The starting design is a 93-residue minibinder that lays its first two helices across the strands and adjoining loops of its target, a CMP/dCMP-type deaminase domain-containing protein from the Terrabacteria group.

Target sequence: MCGTVGAAIETATGDVFVGVCVDTASSLGFCAEHSAAAAMLTAGQSEIVRMVAVDRHGAVLAPCGRCREFIIQLDEANVDTLVMTDLDSSIALRELLPFR

Starting binder sequence: GSSSEDDEKFVSFVPGVIKLLREAGSDLSAAEIAKLALRHAAAFRRFLREQGGDISEEAIRELAERLARELEEEGVEIEAEELYEIIEEALSS

Predicted complex (target, then binder):
């Protein structure tokens, strides 16, 4: 199933990129955050200041650990990316890396 | 400092917009909700930087009307008054 989660990222220039999750039977899928970051990279940007992921009901979803590491690898400044973890909480991405 | 104050306003503003989008745009996908919420949060952030500290009711209404107009262009009908209330709440946080 694809598109049940959507993610958006805001770059340092103020541009917003979006993506949807891709879920395939053979574990070939990837998270919505990966999709949004791919769109950003295609446009030539890598520094992310804010990001959010939501499901189709509007619930905010924290990024998984794979997405956290992926985003930071794109730009050293992304340790400071502000990530919403639920409807009333956000933290810097560096704080979501418990396995470093 | 001032970045943590902006973070608090972001946390207050985004959920309000998401709720309004869900209520107004029954056809919106998860990606569209995320996009619109974050684009409007970015516009709100730019507004905060432009205002310099004293924010008049007139400035808030102008932002709310601009955001409502932009949402209408995306096919989302949200009243400027509802956006005004969310902006005002975020400014109070």
């Amino acid at each position: 199933m694809c598109g049940t989660v959507g993610a958006a990222i805001e770059t340092a220039t103020g541009d917003v990129f979006v993506g949807v999750c891709v879920d395939t039977a053979s574990s070939l899928g990837f998270c919505a955050e990966h999709s949004a970051a791919a769109a950003m990279l295609t446009a030539g940007q890598s520094e992310i200041v804010r990001m959010v992921a939501v499901d189709r009901h509007g619930a905010v979803l924290a990024p998984c650990g794979r997405c956290r590491e992926f985003i930071i690898q794109l730009d050293e400044a992304n340790v400071d990316t502000l990530v919403m973890t639920d409807l009333d909480s956000s933290i810097a991405l560096r704080e979501l890396l418990p396995f470093r | 400092g001032s970045s943590s104050e902006d973070d608090e306003k972001f946390v207050s503003f985004v959920p309000g917009v998401i709720k309004l989008l869900r209520e107004a745009g029954s056809d919106l996908s998860a990606a569209e909700i995320a996009k619109l919420a974050l684009r409007h949060a970015a516009a709100f952030r730019r507004f905060l930087r432009e205002q310099g500290g004293d924010i008049s009711e007139e400035a808030i209404r102008e932002l709310a009307e601009r955001l409502a107009r932009e949402l209408e262009e995306e096919g989302v009908e949200i009243e400027a008054e509802e956006l005004y209330e969310i902006i005002e709440e975020a400014l109070s946080s």

On binder helix 1, Phe10, Val14 and Pro15 gather around target Met84. On helix 2, Ala30 and Ala34 sit against the strands, Leu38 lies among several strand residues, and Arg45 forms a salt bridge with target Glu10.

All structures and binding effects here are computed, not measured. Each variant is built on and compared with the template, meaning the best design so far.

## Position 38, alanine

Is alanine in place of binder Leu38 tolerated without loss of affinity? No, predicted affinity falls. Leucine nestles among target Ala8, Ile9, Glu10, Val16, Arg50 and Val52, while the variant has no reliable bound arrangement. A methyl group is probably too short to fill this space, and the template keeps leucine.

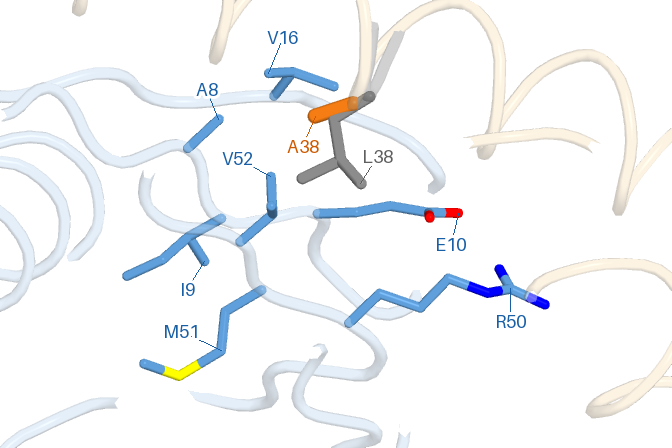
Alanine (orange) in place of Leu38 (gray), with target residues in blue, including Ala8, Val16 and Val52. These views use one predicted model apiece and draw its polar contacts as dashes; the text counts only contacts that most of the models share.

## Position 30, tryptophan

How does the variant with tryptophan in place of binder Ala30 fare? It is predicted to fare far worse. Alanine fits against target Val5, Val54 and Asp55, where a bulky indole ring may find no room. The variant cannot be placed with confidence and is dropped.

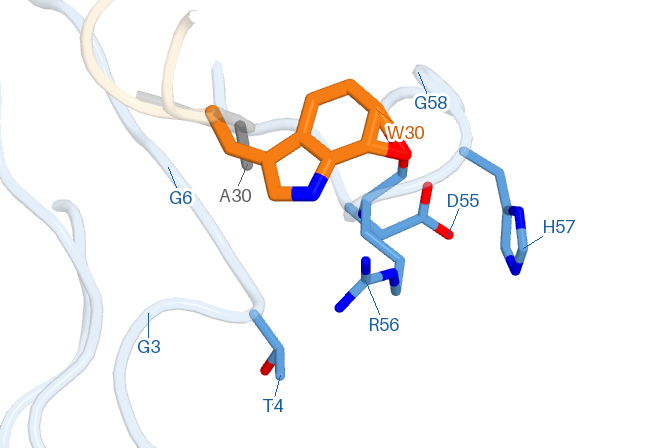
Tryptophan in place of Ala30, near target Thr4, Asp55 and Arg56.

## Position 22, asparagine

Does asparagine in place of binder Arg22 compromise binding? No, predicted binding roughly matches the template's. Arginine rests on target His57 and hydrogen-bonds to the Arg56 backbone. Asparagine bonds to the His57 backbone instead, which may compensate, although binder Leu38 and Ala42 lose their packing against target Glu10. Arg22 stays.

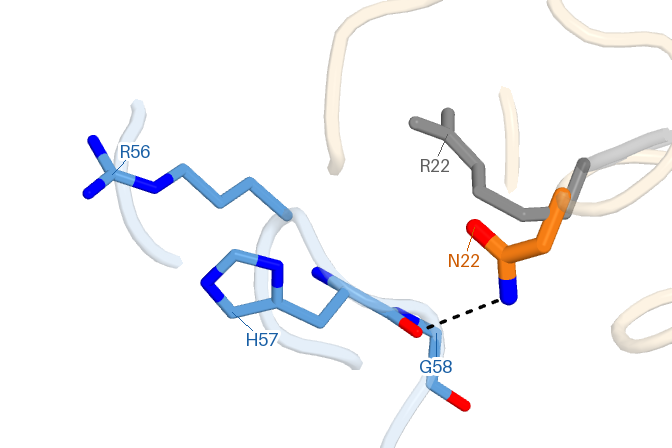
Asparagine in place of Arg22, beside target Arg56, His57 and Gly58.

## Positions 7, 22 and 34

True or false: the binder holds more strongly with glutamate in place of Asp7, tryptophan in place of Arg22 and valine in place of Ala34? False; computed binding is far weaker, and all are discarded. In the template, Asp7 meets target Leu82, Arg22 the loop at His57, and Ala34 target Ala7. No convincing complex emerges for the variant. Crowding by valine is plausible, but no substitution can be blamed individually.

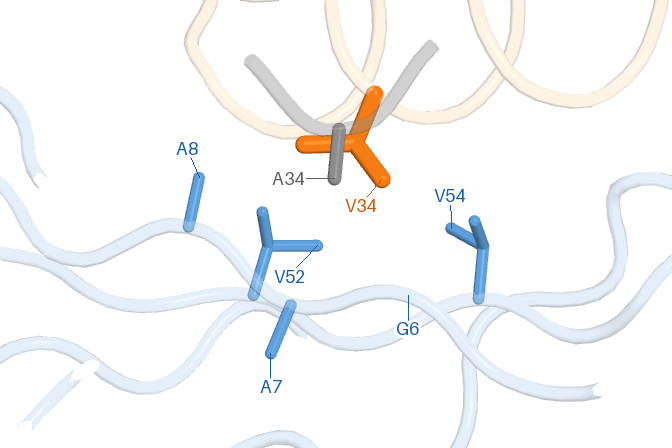
Valine in place of Ala34, with target Ala7, Ala8 and Val54.

## Position 42, histidine

Is a colleague right to expect poorer binding with histidine in place of binder Ala42? Yes, predicted binding is much poorer. Alanine lies against target Glu10, whereas the variant has no dependable placement. The rigid, polar ring may fit badly here, so it is not carried forward.

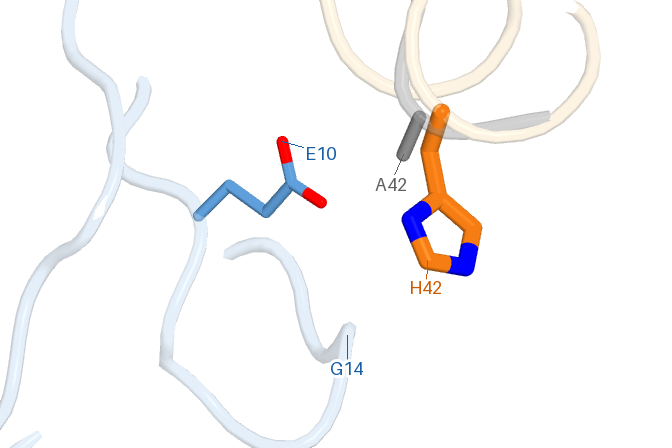
Histidine in place of Ala42, near target Glu10 and Gly14.

## Position 38, methionine

Tighter or looser binding with methionine in place of binder Leu38? Tighter, by prediction. Methionine keeps all of leucine's partners and also reaches target Met51. Its long, flexible side chain seems to fill the space that alanine would leave empty. Met38 joins the template.

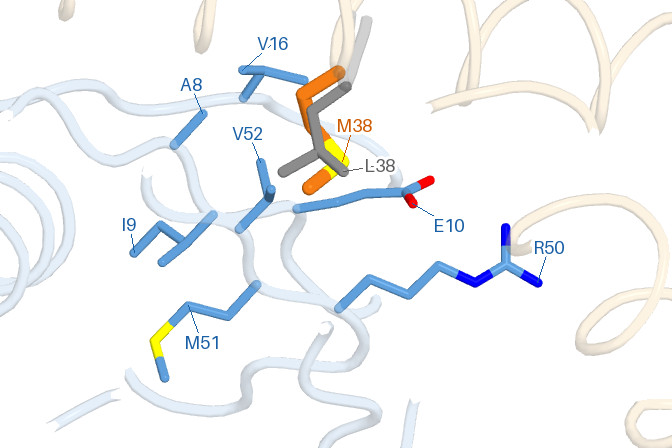
Methionine in place of Leu38, among target Ala8, Val16, Arg50 and Met51.

## Position 10, methionine

Is methionine in place of binder Phe10 tolerated? No, predicted affinity drops sharply. Phenylalanine presses against target Arg50, Leu82 and Met84, and without it the binder's position is uncertain. A broad, flat ring probably covers this patch better than a slim chain does. Phe10 stays.

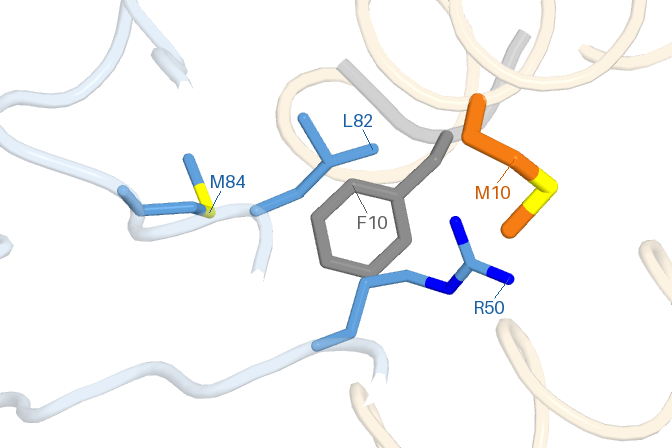
Methionine in place of Phe10, with target Arg50, Leu82 and Met84.

## Position 15, glycine

How does glycine in place of binder Pro15 compare with the template? It is predicted to fare better. Proline leans on target Met84 and Leu87, which glycine only grazes, but binder Ile18 gains contact with target Val54. Removing a ring that disrupts helical hydrogen bonding may let helix 1 settle more comfortably. Gly15 is carried forward.

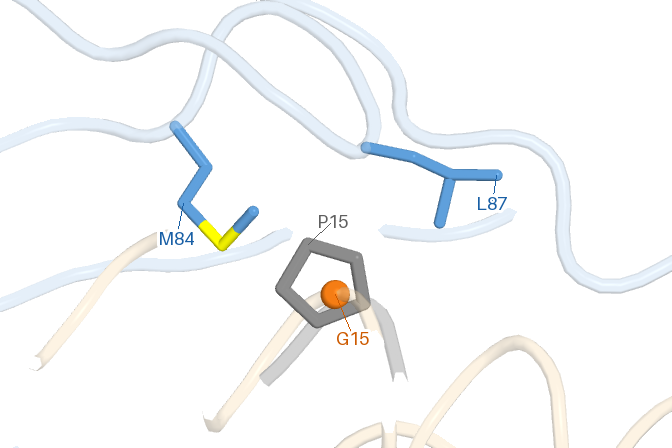
Glycine in place of Pro15, beside target Met84 and Leu87.

## Position 42, isoleucine

Does isoleucine in place of binder Ala42 compromise binding? No, modelled binding is about equal. In this template, alanine only brushes target Glu10, Gly14 and Val16. Isoleucine sits against Glu10 and binder Arg45 gains packing with target Arg50, but binder Met38 loses target Val52. These shifts may cancel, and the template is unchanged.

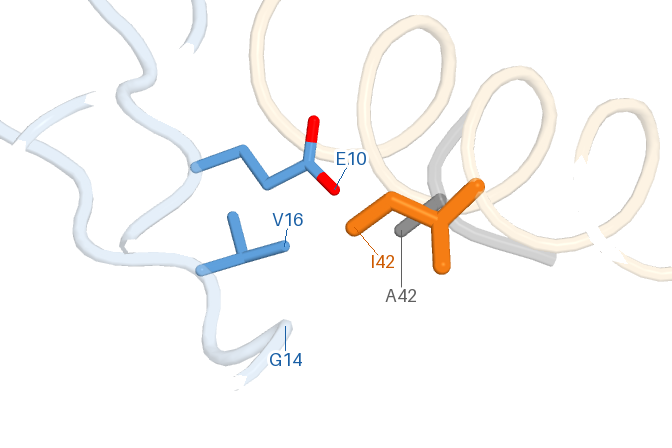
Isoleucine in place of Ala42, with target Glu10, Gly14 and Val16.

## Position 35, glutamate

True or false: glutamate in place of binder Lys35 strengthens binding? False; predicted binding is essentially unchanged. Both side chains touch target Val18, suggesting that their carbon stems matter more than their opposite charges. Lys35 remains.

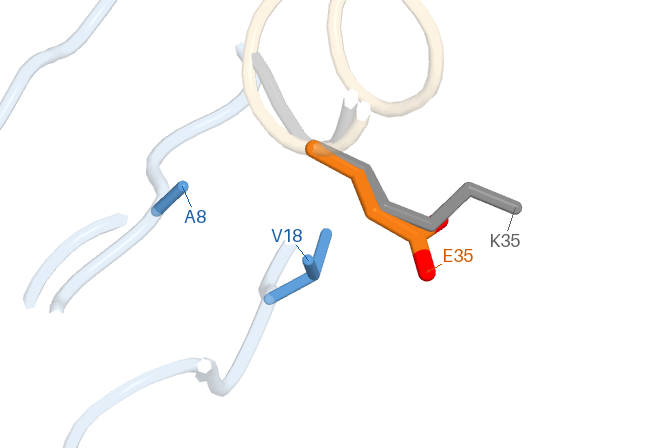
Glutamate in place of Lys35, near target Ala8 and Val18.

## Position 18, glutamate

Does glutamate in place of binder Ile18 weaken binding, as a colleague suspects? Yes, the predicted loss is large. Isoleucine covers target Val54, Gly58 and Leu87, while the variant finds no trustworthy fit. Burying a charge on this nonpolar patch would strip away its water without offering a partner, a likely reason for the loss. Ile18 stays.

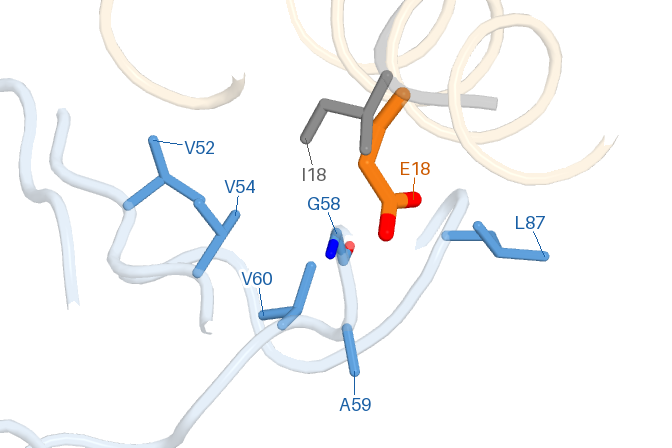
Glutamate in place of Ile18, with target Val54, Gly58 and Leu87.

## Positions 10, 12 and 86

Tighter or looser when the binder has methionine in place of Phe10, lysine in place of Ser12 and valine in place of Ile86? Looser, as computed, so none is kept. Met10 retains target Arg50 but loses Leu82 and Met84, and binder Met38 loses target Ile9. Positions 12 and 86 make no lasting target contact before or after. Given its earlier result alone, Met10 is the likeliest cause.

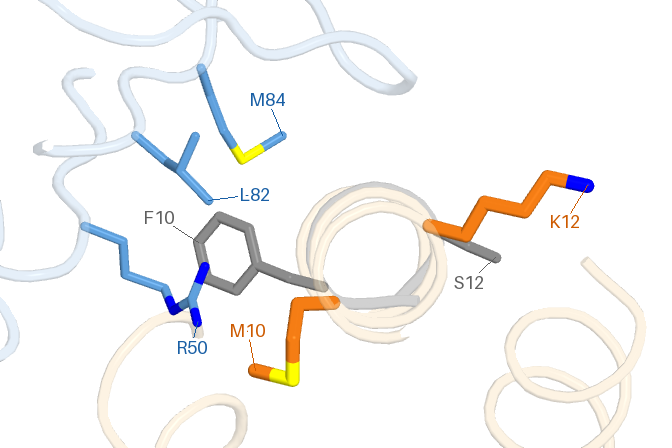
Methionine in place of Phe10 and lysine in place of Ser12, with target Arg50, Leu82 and Met84.

## Positions 7, 18 and 31

Does the binder tolerate isoleucine in place of Asp7, tyrosine in place of Ile18 and threonine in place of Ala31? No, expected affinity falls steeply. In the template, Asp7 touches target Leu82, Ile18 covers the patch at target Val54, and Ala31 skims target Gly6 and Val18 through Val20. The variant cannot be reliably positioned and is set aside. Tyrosine or threonine might crowd the surface, but their effects are not separated.

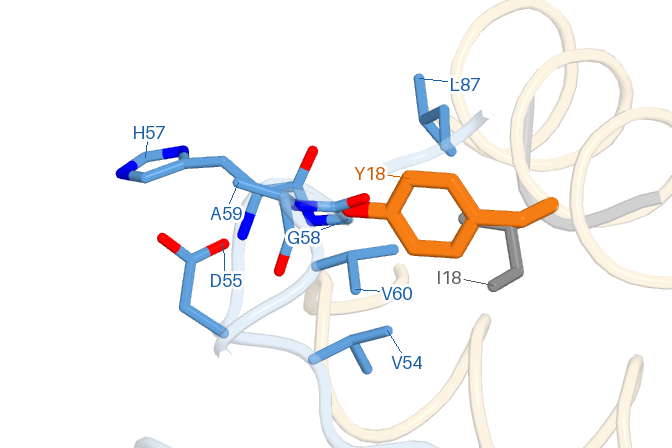
Tyrosine in place of Ile18, overlaid on the template's pose, with target Val54, Gly58 and Leu87.

## Position 35, glutamine

How does glutamine in place of binder Lys35 fare? About equally, by prediction. Contact with target Val18 persists, so positive, negative and neutral side chains of reasonable length all appear to serve. The template keeps lysine.

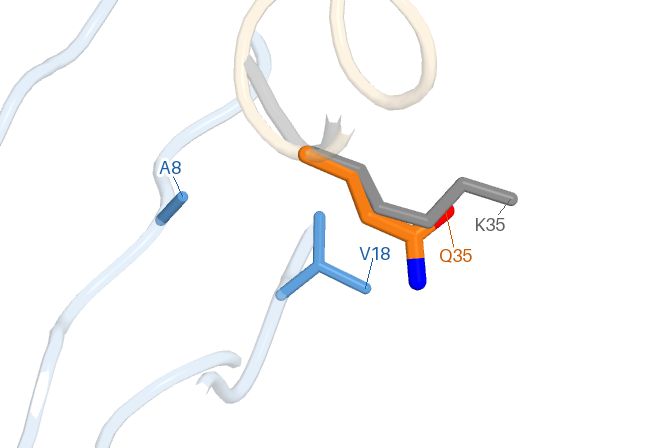
Glutamine in place of Lys35, near target Ala8 and Val18.

## Position 33, threonine

Does threonine in place of binder Ile33 compromise binding? No, computed binding is comparable. Threonine, also branched near the backbone, preserves the contact with target Val54, and binder Arg22 gains a hydrogen bond to the target's Arg56 backbone. A smaller side chain seems sufficient, but Ile33 stays.

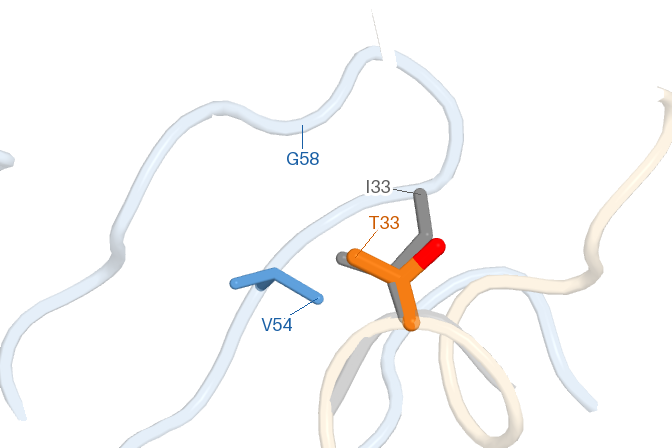
Threonine in place of Ile33, beside target Val54 and Gly58.

## Positions 11, 18 and 33

True or false: the binder improves with serine in place of Val11, threonine in place of Ile18 and tyrosine in place of Ile33? False; predicted binding gets much weaker. Val11 lies along target Asp88, Ser89 and Ser90, and both isoleucines meet target Val54. The variant yields no credible complex and is dropped. Lost nonpolar surface at 11 and 18, or added bulk at 33, could each contribute.

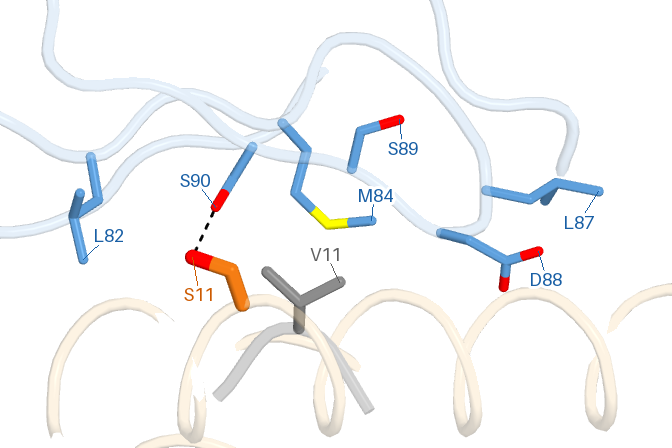
Serine in place of Val11, with target Asp88, Ser89 and Ser90.

## Positions 11, 30 and 42

Is a colleague right to expect a poorer binder with threonine in place of Val11, proline in place of Ala30 and isoleucine in place of Ala42? No, it is predicted to bind more strongly, and all three enter the template.

Threonine resembles valine in shape but carries a hydroxyl group. It keeps target Asp88, Ser89 and Ser90, adds Met84 and hydrogen-bonds to Ser90. Pro30 keeps target Val5 and Asp55 while trading Val54 for Thr4 and Arg56. Ile42 firms up the contact with target Glu10. Meanwhile, binder Ile18 loses target Gly58, and binder Met38 loses target Val52. Since Ile42 alone is neutral, the gain may come from Thr11, Pro30 or the combination.

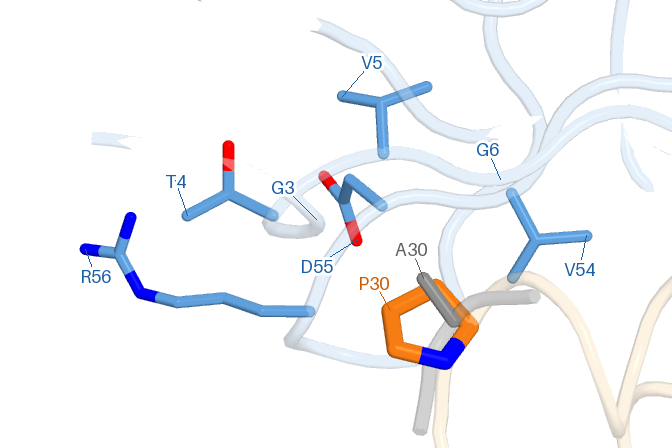
Proline in place of Ala30, with target Thr4, Val5, Asp55 and Arg56.

## Position 53, leucine

Tighter or looser with leucine in place of binder Gly53? Neither, really, in the prediction. This loop position has no persistent target contact with either residue, so the added side chain apparently has nothing to grip. Gly53 stays.

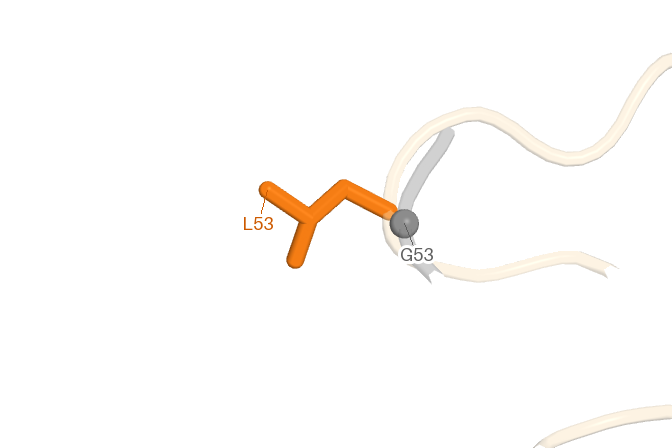
Leucine in place of Gly53, with no target residue close enough to draw.

## Position 55, proline

Is proline in place of binder Ile55 tolerated? Yes, with predicted affinity about the same. Neither residue engages the target steadily, and loops often accommodate proline. The template keeps Ile55.

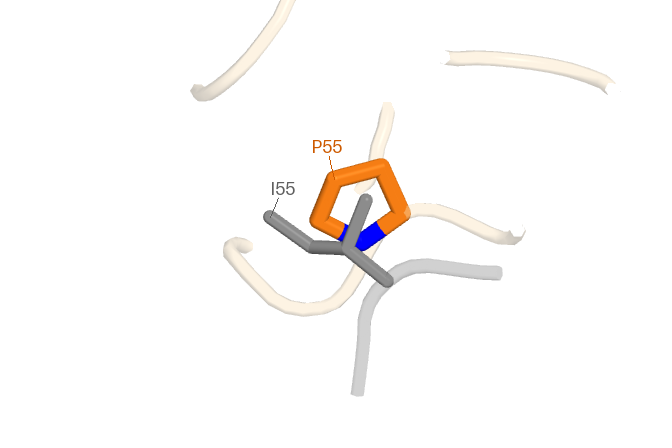
Proline in place of Ile55, with no target residue near enough to show.

## What the predictions favor

The best design has threonine in place of Val11, glycine in place of Pro15, proline in place of Ala30, methionine in place of Leu38 and isoleucine in place of Ala42. It is predicted to bind far better than the starting design, with a confidently modelled interface.

Final binder sequence: GSSSEDDEKFTSFVGGVIKLLREAGSDLSPAEIAKLAMRHAIAFRRFLREQGGDISEEAIRELAERLARELEEEGVEIEAEELYEIIEEALSS

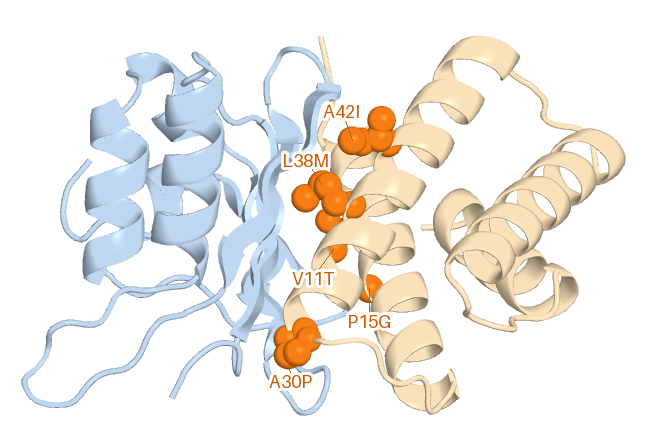
The final complex, with the target pale blue, the binder pale orange and the side chains that differ from the start as orange spheres.

The predictions favor closely fitted, mostly nonpolar side chains against this target's strands. Binder positions 10, 18 and 38 appear to carry the interface: an aromatic ring at 10 against target Arg50 and Leu82, a branched hydrophobic residue at 18 against Val54, Val60 and Leu87, and a long, flexible one at 38 reaching Met51. Glycine is preferred to proline at 15. Thr11, Pro30 and Ile42 are favored as a group. The salt bridge from binder Arg45 to target Glu10 is retained, though its worth is untested.

Binder positions 22, 33 and 35 accept the polar substitutions tried singly, and the loop substitutions at 53 and 55 make little difference. The predictions argue against shrinking position 38 to alanine, removing the ring at 10, putting a negative charge at 18, or introducing tryptophan at 30 or histidine at 42.